Client: A tryptophan stands out on a helix in my binding site. The target is an AlpA family phage regulatory protein from Gammaproteobacteria, and the binder is a nanobody.

Target sequence: MKPQKILSITDVCQLVQKNRKTLWDWVKNGDFPKPIMLRGKTLGWSESTYNNWVNGASEQEGGE

Starting nanobody: EVKLVESGGGLVQPGGSLRLSCAASGFTISSLYMGWYRQTPGKQRDLVADIDTDGRTIYGDSVKGRFTISRDNTKNTVYLQMNSLKPEDTAVYYCAAGDEYGFEPIYWGQGTQVTVSS

This is the structural model for those sequences.
Amino acid sequence: MKPQKILSITDVCQLVQKNRKTLWDWVKNGDFPKPIMLRGKTLGWSESTYNNWVNGASEQEGGE
Amino acid sequence: EVKLVESGGGLVQPGGSLRLSCAASGFTISSLYMGWYRQTPGKQRDLVADIDTDGRTIYGDSVKGRFTISRDNTKNTVYLQMNSLKPEDTAVYYCAAGDEYGFEPIYWGQGTQVTVSS
């Protein structure tokens, strides 16, 4: 198992093709996982956290 | 002392072009992401485009392919080239800047009016 990369805010914005405001709205609404934080700074998300979200989002049913 | 000043707005016919400029003073933009937002009366500000410190860009769906954001760190300035303008692009355009480790801008300009009308 290799070390996980931390995907920055910009990295994730590019991956989902959404701006920072949209991504932040998703996080606030519980639609996207909370990021890794350090001293009030958003470092980003692990690759596994992002991948789990992608797989879970594609499998999401109901509740919408 | 710290401010962002937009310029280049105005009245233009549909299909025309405008280039907006945003000059920063009191700070340098080299370590900040920069963006353009627009707002029509009664609506929230919508992202038009942003550009990070590495030059990576994100565009709003309605302007993709027509607008281009760029930055010139040596002139402490960010630009928005707007081509193929439509009446629905009519809005007040705001320049904004933010920390790469934050989601929201921390500096905002006063806004410049862009009106697309025959």
């Amino acid at each position: 198992m290799k070390p996980q990369k931390i995907l920055s805010i910009t990295d994730v914005c590019q991956l989902v093709q959404k701006n920072r405001k949209t991504l932040w709205d998703w996080v606030k609404n519980g639609d996207f996982p909370k990021p890794i934080m350090l001293r009030g700074k958003t470092l980003g998300w692990s690759e596994s956290t992002y991948n789990n979200w992608v797989n879970g989002a594609s499998e999401q049913e109901g509740g919408e | 002392e710290v401010k962002l000043v937009e310029s280049g707005g105005g009245l233009v016919q549909p299909g025309g072009s405008l280039r907006l400029s945003c000059a920063a003073s009191g700070f340098t933009i080299s370590s900040l992401y920069m963006g353009w937002y627009r707002q029509t009366p009664g609506k929230q500000r919508d992202l038009v485009a942003d550009i990070d410190t590495d030059g990576r860009t994100i565009y709003g769906d309605s302007v993709k392919g027509r607008f281009t954001i760029s930055r010139d760190n040596t002139k402490n300035t960010v630009y928005l080239q707007m081509n193929s303008l439509k009446p629905e692009d009519t809005a007040v355009y705001y320049c904004a800047a933010g920390d790469e480790y934050g989601f929201e801008p921390i500096y905002w300009g006063q806004g410049t009016q862009v009106t697309v009308s025959s």

Consultant: That is the target's W24, numbering sequentially along each chain, with no antibody scheme. None of these binders has been made or assayed, so all structures and binding effects are predictions.

Client: What does F103D do in the binder's CDR3?

Consultant: It is predicted to impair binding. F103 nestles among the target's I9, L23, W24, T42 and W45, whereas the aspartate variant has no reliable placement. This largely hydrophobic patch probably cannot accommodate a charge. We keep the starting design.

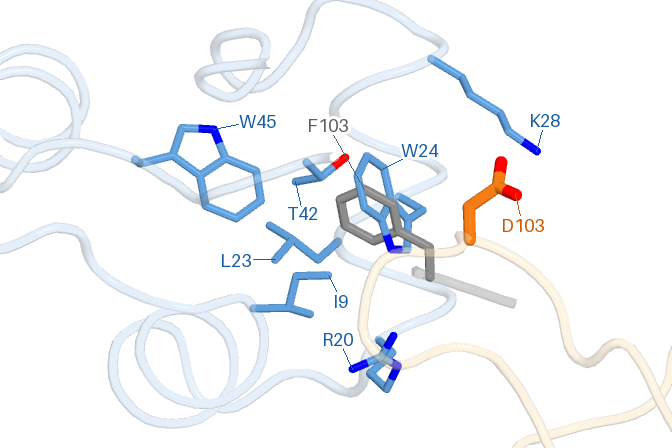
F103D, with the old side chain gray, the new one orange, and target residues including I9, W24 and W45 blue. Each close-up shows one of several predicted models, with close polar atoms joined by dashes; the description keeps to bonds found in a majority of the models.

Client: And G102S, next door?

Consultant: Predicted affinity increases, making this the best design so far. Either residue hydrogen-bonds through its backbone to target R20, and binder E104 actually loses a hydrogen bond to W24. The contacts don't explain the gain, though serine may restrain a flexible loop.

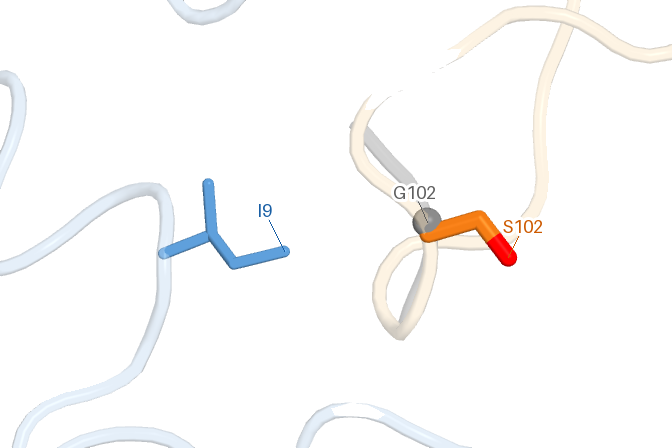
G102S beside target I9.

Client: With S102 in place, what about I58G in CDR2?

Consultant: That is predicted to bind worse. Isoleucine rests against the target's C13, Q14 and N19, and glycine has no side chain to reach them. Binder T57 also loses its backbone hydrogen bond to Q14.

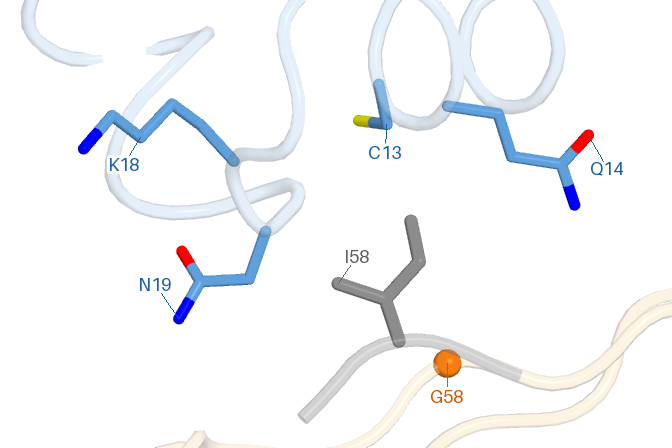
I58G near target C13, Q14 and N19.

Client: How does E100Y in CDR3 fare?

Consultant: It is predicted to be harmful. Tyrosine touches and hydrogen-bonds to target S8, but this position's backbone hydrogen bond to target R20 disappears, apparently a poor trade.

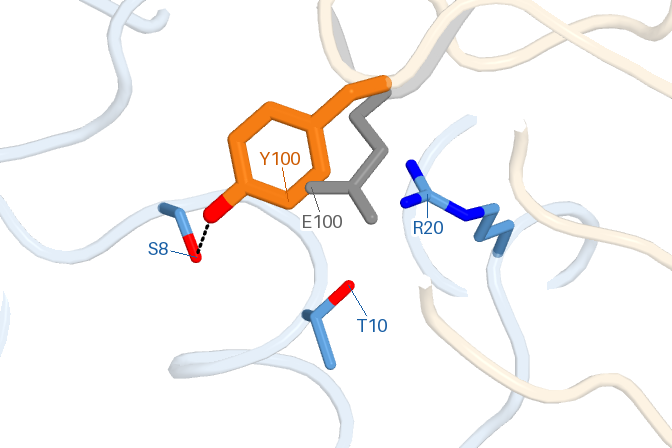
E100Y with target S8, T10 and R20.

Client: Suppose the next step is S102L?

Consultant: The change is predicted to be harmless, without benefit, so serine stays. Leucine preserves the backbone bond to R20, which needs no particular side chain, while binder Y101 loses contact with target L43.

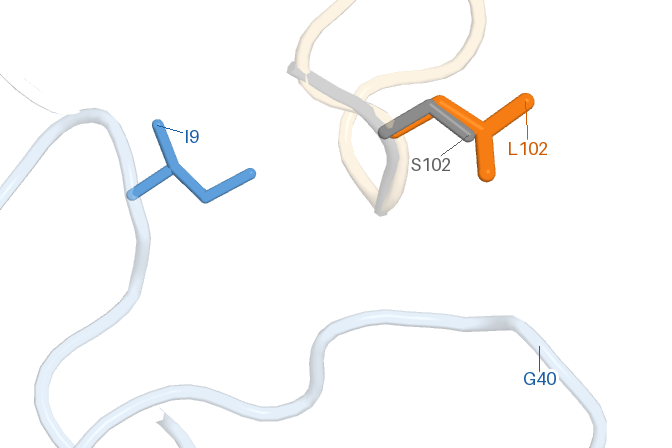
S102L near target I9 and G40.

Client: What about Y33N in CDR1 with T57H in CDR2?

Consultant: Predicted affinity decreases. Tyrosine lies against R20, while asparagine only grazes the target's T10 and R20. Histidine retains the backbone bond to Q14. Binder D50 gains a salt bridge to R20 and F103 gains contact with it, but E104 leaves W24. Neither change can be blamed individually.

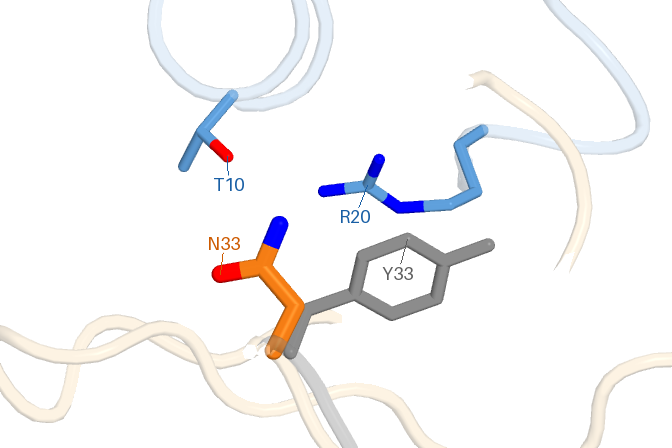
Y33N beside target T10 and R20.

Client: And Y33I alone?

Consultant: It is predicted to bind worse. Isoleucine touches both T10 and R20, and binder R56 gains contact with Q14, but E104 again leaves W24. Simply touching more target residues seems insufficient.

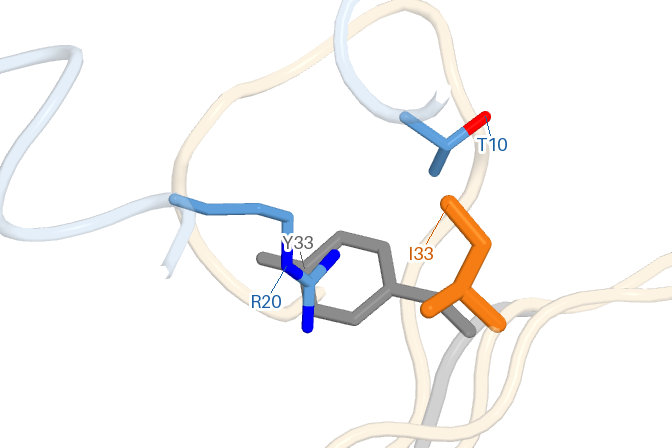
Y33I with target T10 and R20.

Client: What if Y33V comes with D99S in CDR3?

Consultant: Together they are predicted to improve binding, and both join the best design so far. Valine maintains the contact with R20, which serine, like aspartate, merely brushes. D50 gains a salt bridge to R20, while T57 loses its bond to Q14. The new charge pair may account for the gain, but neither change is isolated.

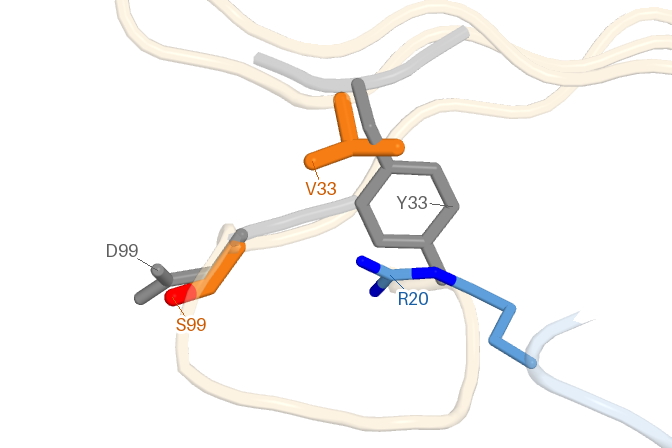
Y33V and D99S around target R20.

Client: From there, what does R56E in CDR2 do?

Consultant: Predicted affinity decreases sharply. Arginine lies along the target's helical T10 and Q14 and forms a salt bridge with its D11. With glutamate, no dependable binding arrangement emerges, plausibly because attraction to D11 becomes repulsion.

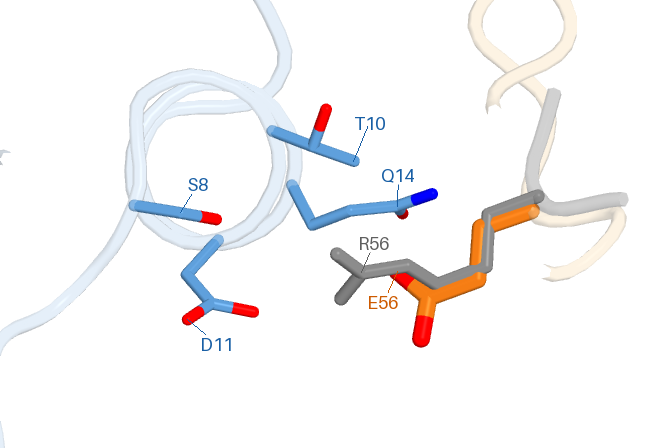
R56E near target T10, D11 and Q14.

Client: How about V33T with T57I?

Consultant: The pair is predicted to be harmful. Threonine resembles valine in shape but is more polar, and it hardly reaches R20. Position 57 only skims Q14 either way, so reduced packing at 33 is the likelier, though unproven, cause.

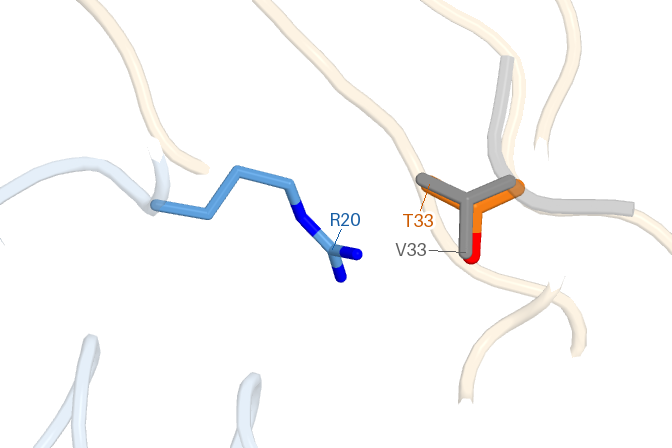
V33T beside target R20.

Client: And R56F together with E104D in CDR3?

Consultant: That variant is predicted to bind far worse, and its placement is uncertain. Phenylalanine cannot replace the salt bridge to D11, and aspartate has less reach than the glutamate touching W24. Either could contribute.

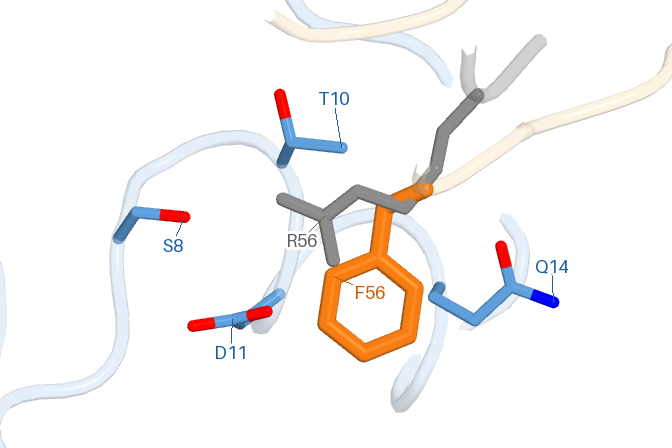
R56F near target T10, D11 and Q14.

Client: What happens with Y101R in CDR3?

Consultant: It is predicted to impair binding. Tyrosine lies across the target's strand residues K41, T42 and L43. Arginine keeps the backbone-to-backbone hydrogen bond with T42 but packs only against K41. The ring probably covers this strand better, without bringing positive charge near a lysine.

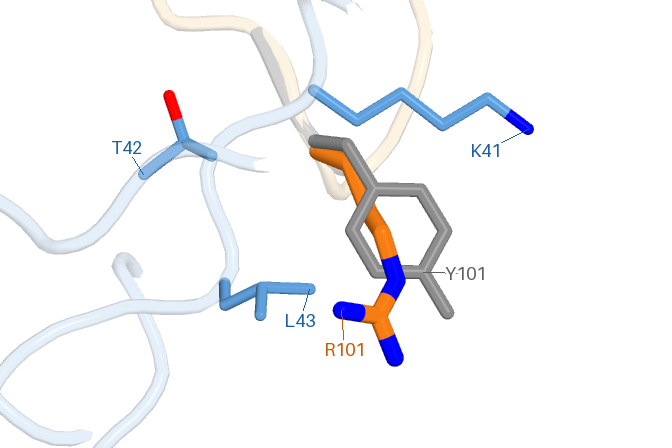
Y101R alongside target K41, T42 and L43.

Client: Suppose a step combines D50Y in CDR2 with F103E?

Consultant: Predicted affinity decreases greatly, and no convincing complex emerges. D50Y removes the charge that pairs with R20, while F103E offers a charge to the hydrophobic patch around W24. Both look costly, but their effects cannot be separated.

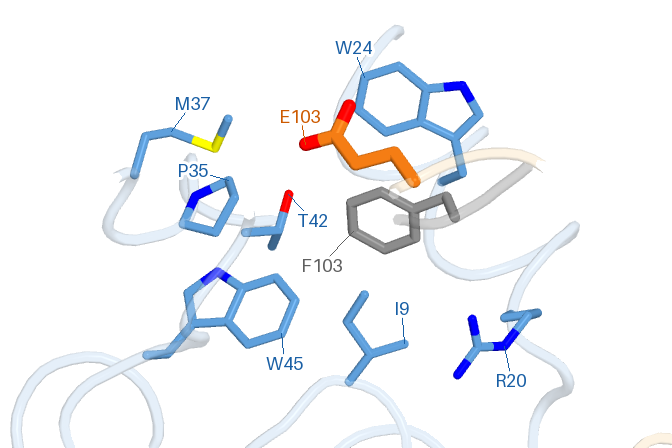
F103E, laid onto the earlier design's pose, among target I9, W24 and W45.

Client: What about V33K in CDR1?

Consultant: It is predicted to be very harmful. Lysine still lies against R20, as valine does, but puts two positive charges close together. Repulsion likely outweighs the packing.

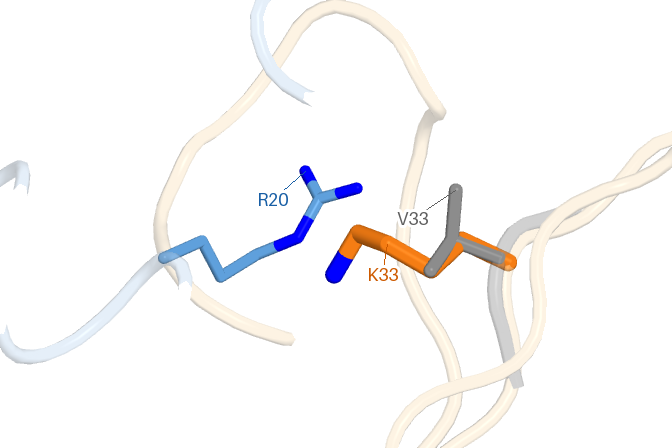
V33K next to target R20.

Client: And I58G combined with S102Y?

Consultant: This design is predicted to bind worse. Tyrosine keeps the backbone bond to R20 and reaches K41, but glycine gives up C13, Q14 and N19. The D50 salt bridge goes too, along with framework links: binder L47's backbone hydrogen bond to N19 and binder D61's salt bridge to target K18. That fits the earlier I58G result, although tyrosine may share responsibility.

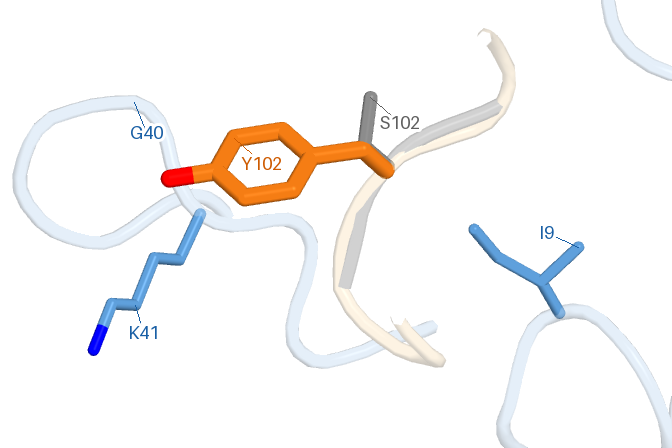
S102Y near target I9, G40 and K41.

Client: How does F103I compare with the best design so far?

Consultant: It is predicted to impair binding severely. The phenylalanine's contacts around W24 give way to an uncertain placement. Isoleucine is hydrophobic too, so the patch seems to need the size and flat shape of the ring.

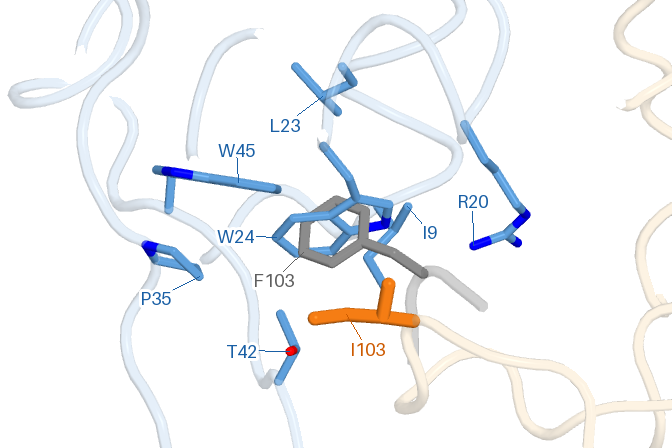
F103I among target I9, L23, W24 and W45.

Client: What about D52N in CDR2 with E104D?

Consultant: Predicted affinity is about unchanged, so neither is kept. Asparagine hydrogen-bonds to T10, which D52 only grazes, and R56 gains a hydrogen bond to Q14, but the shorter D104 loses W24. These may cancel. The result also suggests that R56F is the main problem in its earlier pairing with E104D.

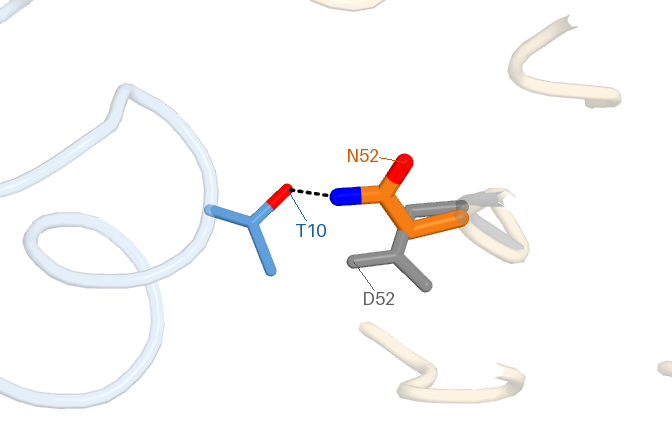
D52N beside target T10.

Client: And S102Y by itself?

Consultant: It is predicted to be harmful. The backbone bond to R20 persists and tyrosine adds contact with K41. Binder T57, S99 and E100 even gain hydrogen bonds to target Q14, R20 and S8, respectively. The contacts leave this outcome unexplained.

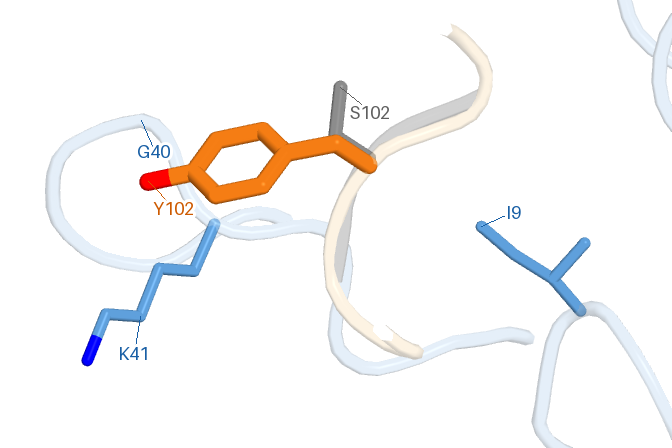
S102Y with target I9, G40 and K41.

Client: What does I58V in CDR2 do?

Consultant: It is predicted to be helpful, and we keep it. Valine holds on to C13 and N19 but releases Q14. T57 regains its backbone bond to Q14, and binder framework residue K64 hydrogen-bonds to the backbone of target Q17. Trimming one carbon may let this region settle better while preserving packing that glycine cannot supply.

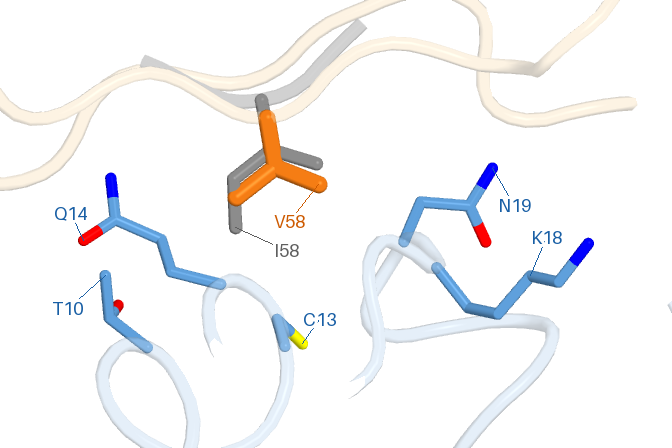
I58V near target C13, Q14 and N19.

Client: Which design comes out best overall?

Consultant: The one carrying Y33V, I58V, D99S and G102S. It is predicted to bind far better than the start, with moderate confidence in the modelled interface.

Final nanobody: EVKLVESGGGLVQPGGSLRLSCAASGFTISSLVMGWYRQTPGKQRDLVADIDTDGRTVYGDSVKGRFTISRDNTKNTVYLQMNSLKPEDTAVYYCAAGSEYSFEPIYWGQGTQVTVSS

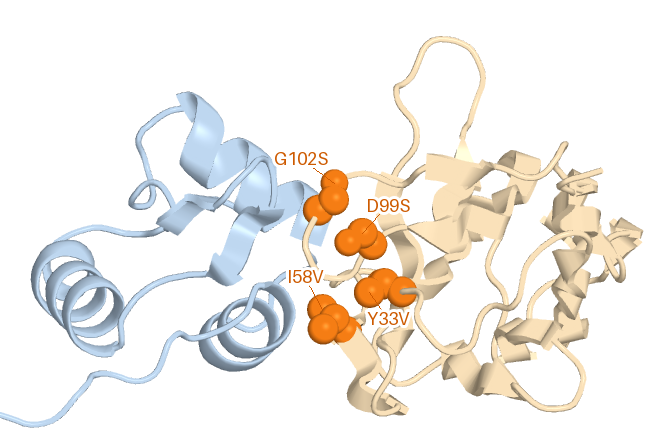
The final complex, with the target pale blue, the binder pale orange, and side chains that differ from the start as orange spheres.

Client: So what does this target want from a binder?

Consultant: The predictions favor phenylalanine at binder position 103 for the hydrophobic patch around target W24, tyrosine at 101 along the target's strand, and arginine at 56 opposite target D11. Around target R20, they favor the binder's negative D50, V33 paired with S99, and serine or leucine at 102. At binder position 58, a compact hydrophobic side chain does best, with valine ahead of isoleucine.

They argue against acids or isoleucine at 103, charge reversal at 56, lysine at 33, arginine at 101, glycine at 58, and tyrosine at 100 or 102. Matching shape and charge appears to matter more than adding contacts.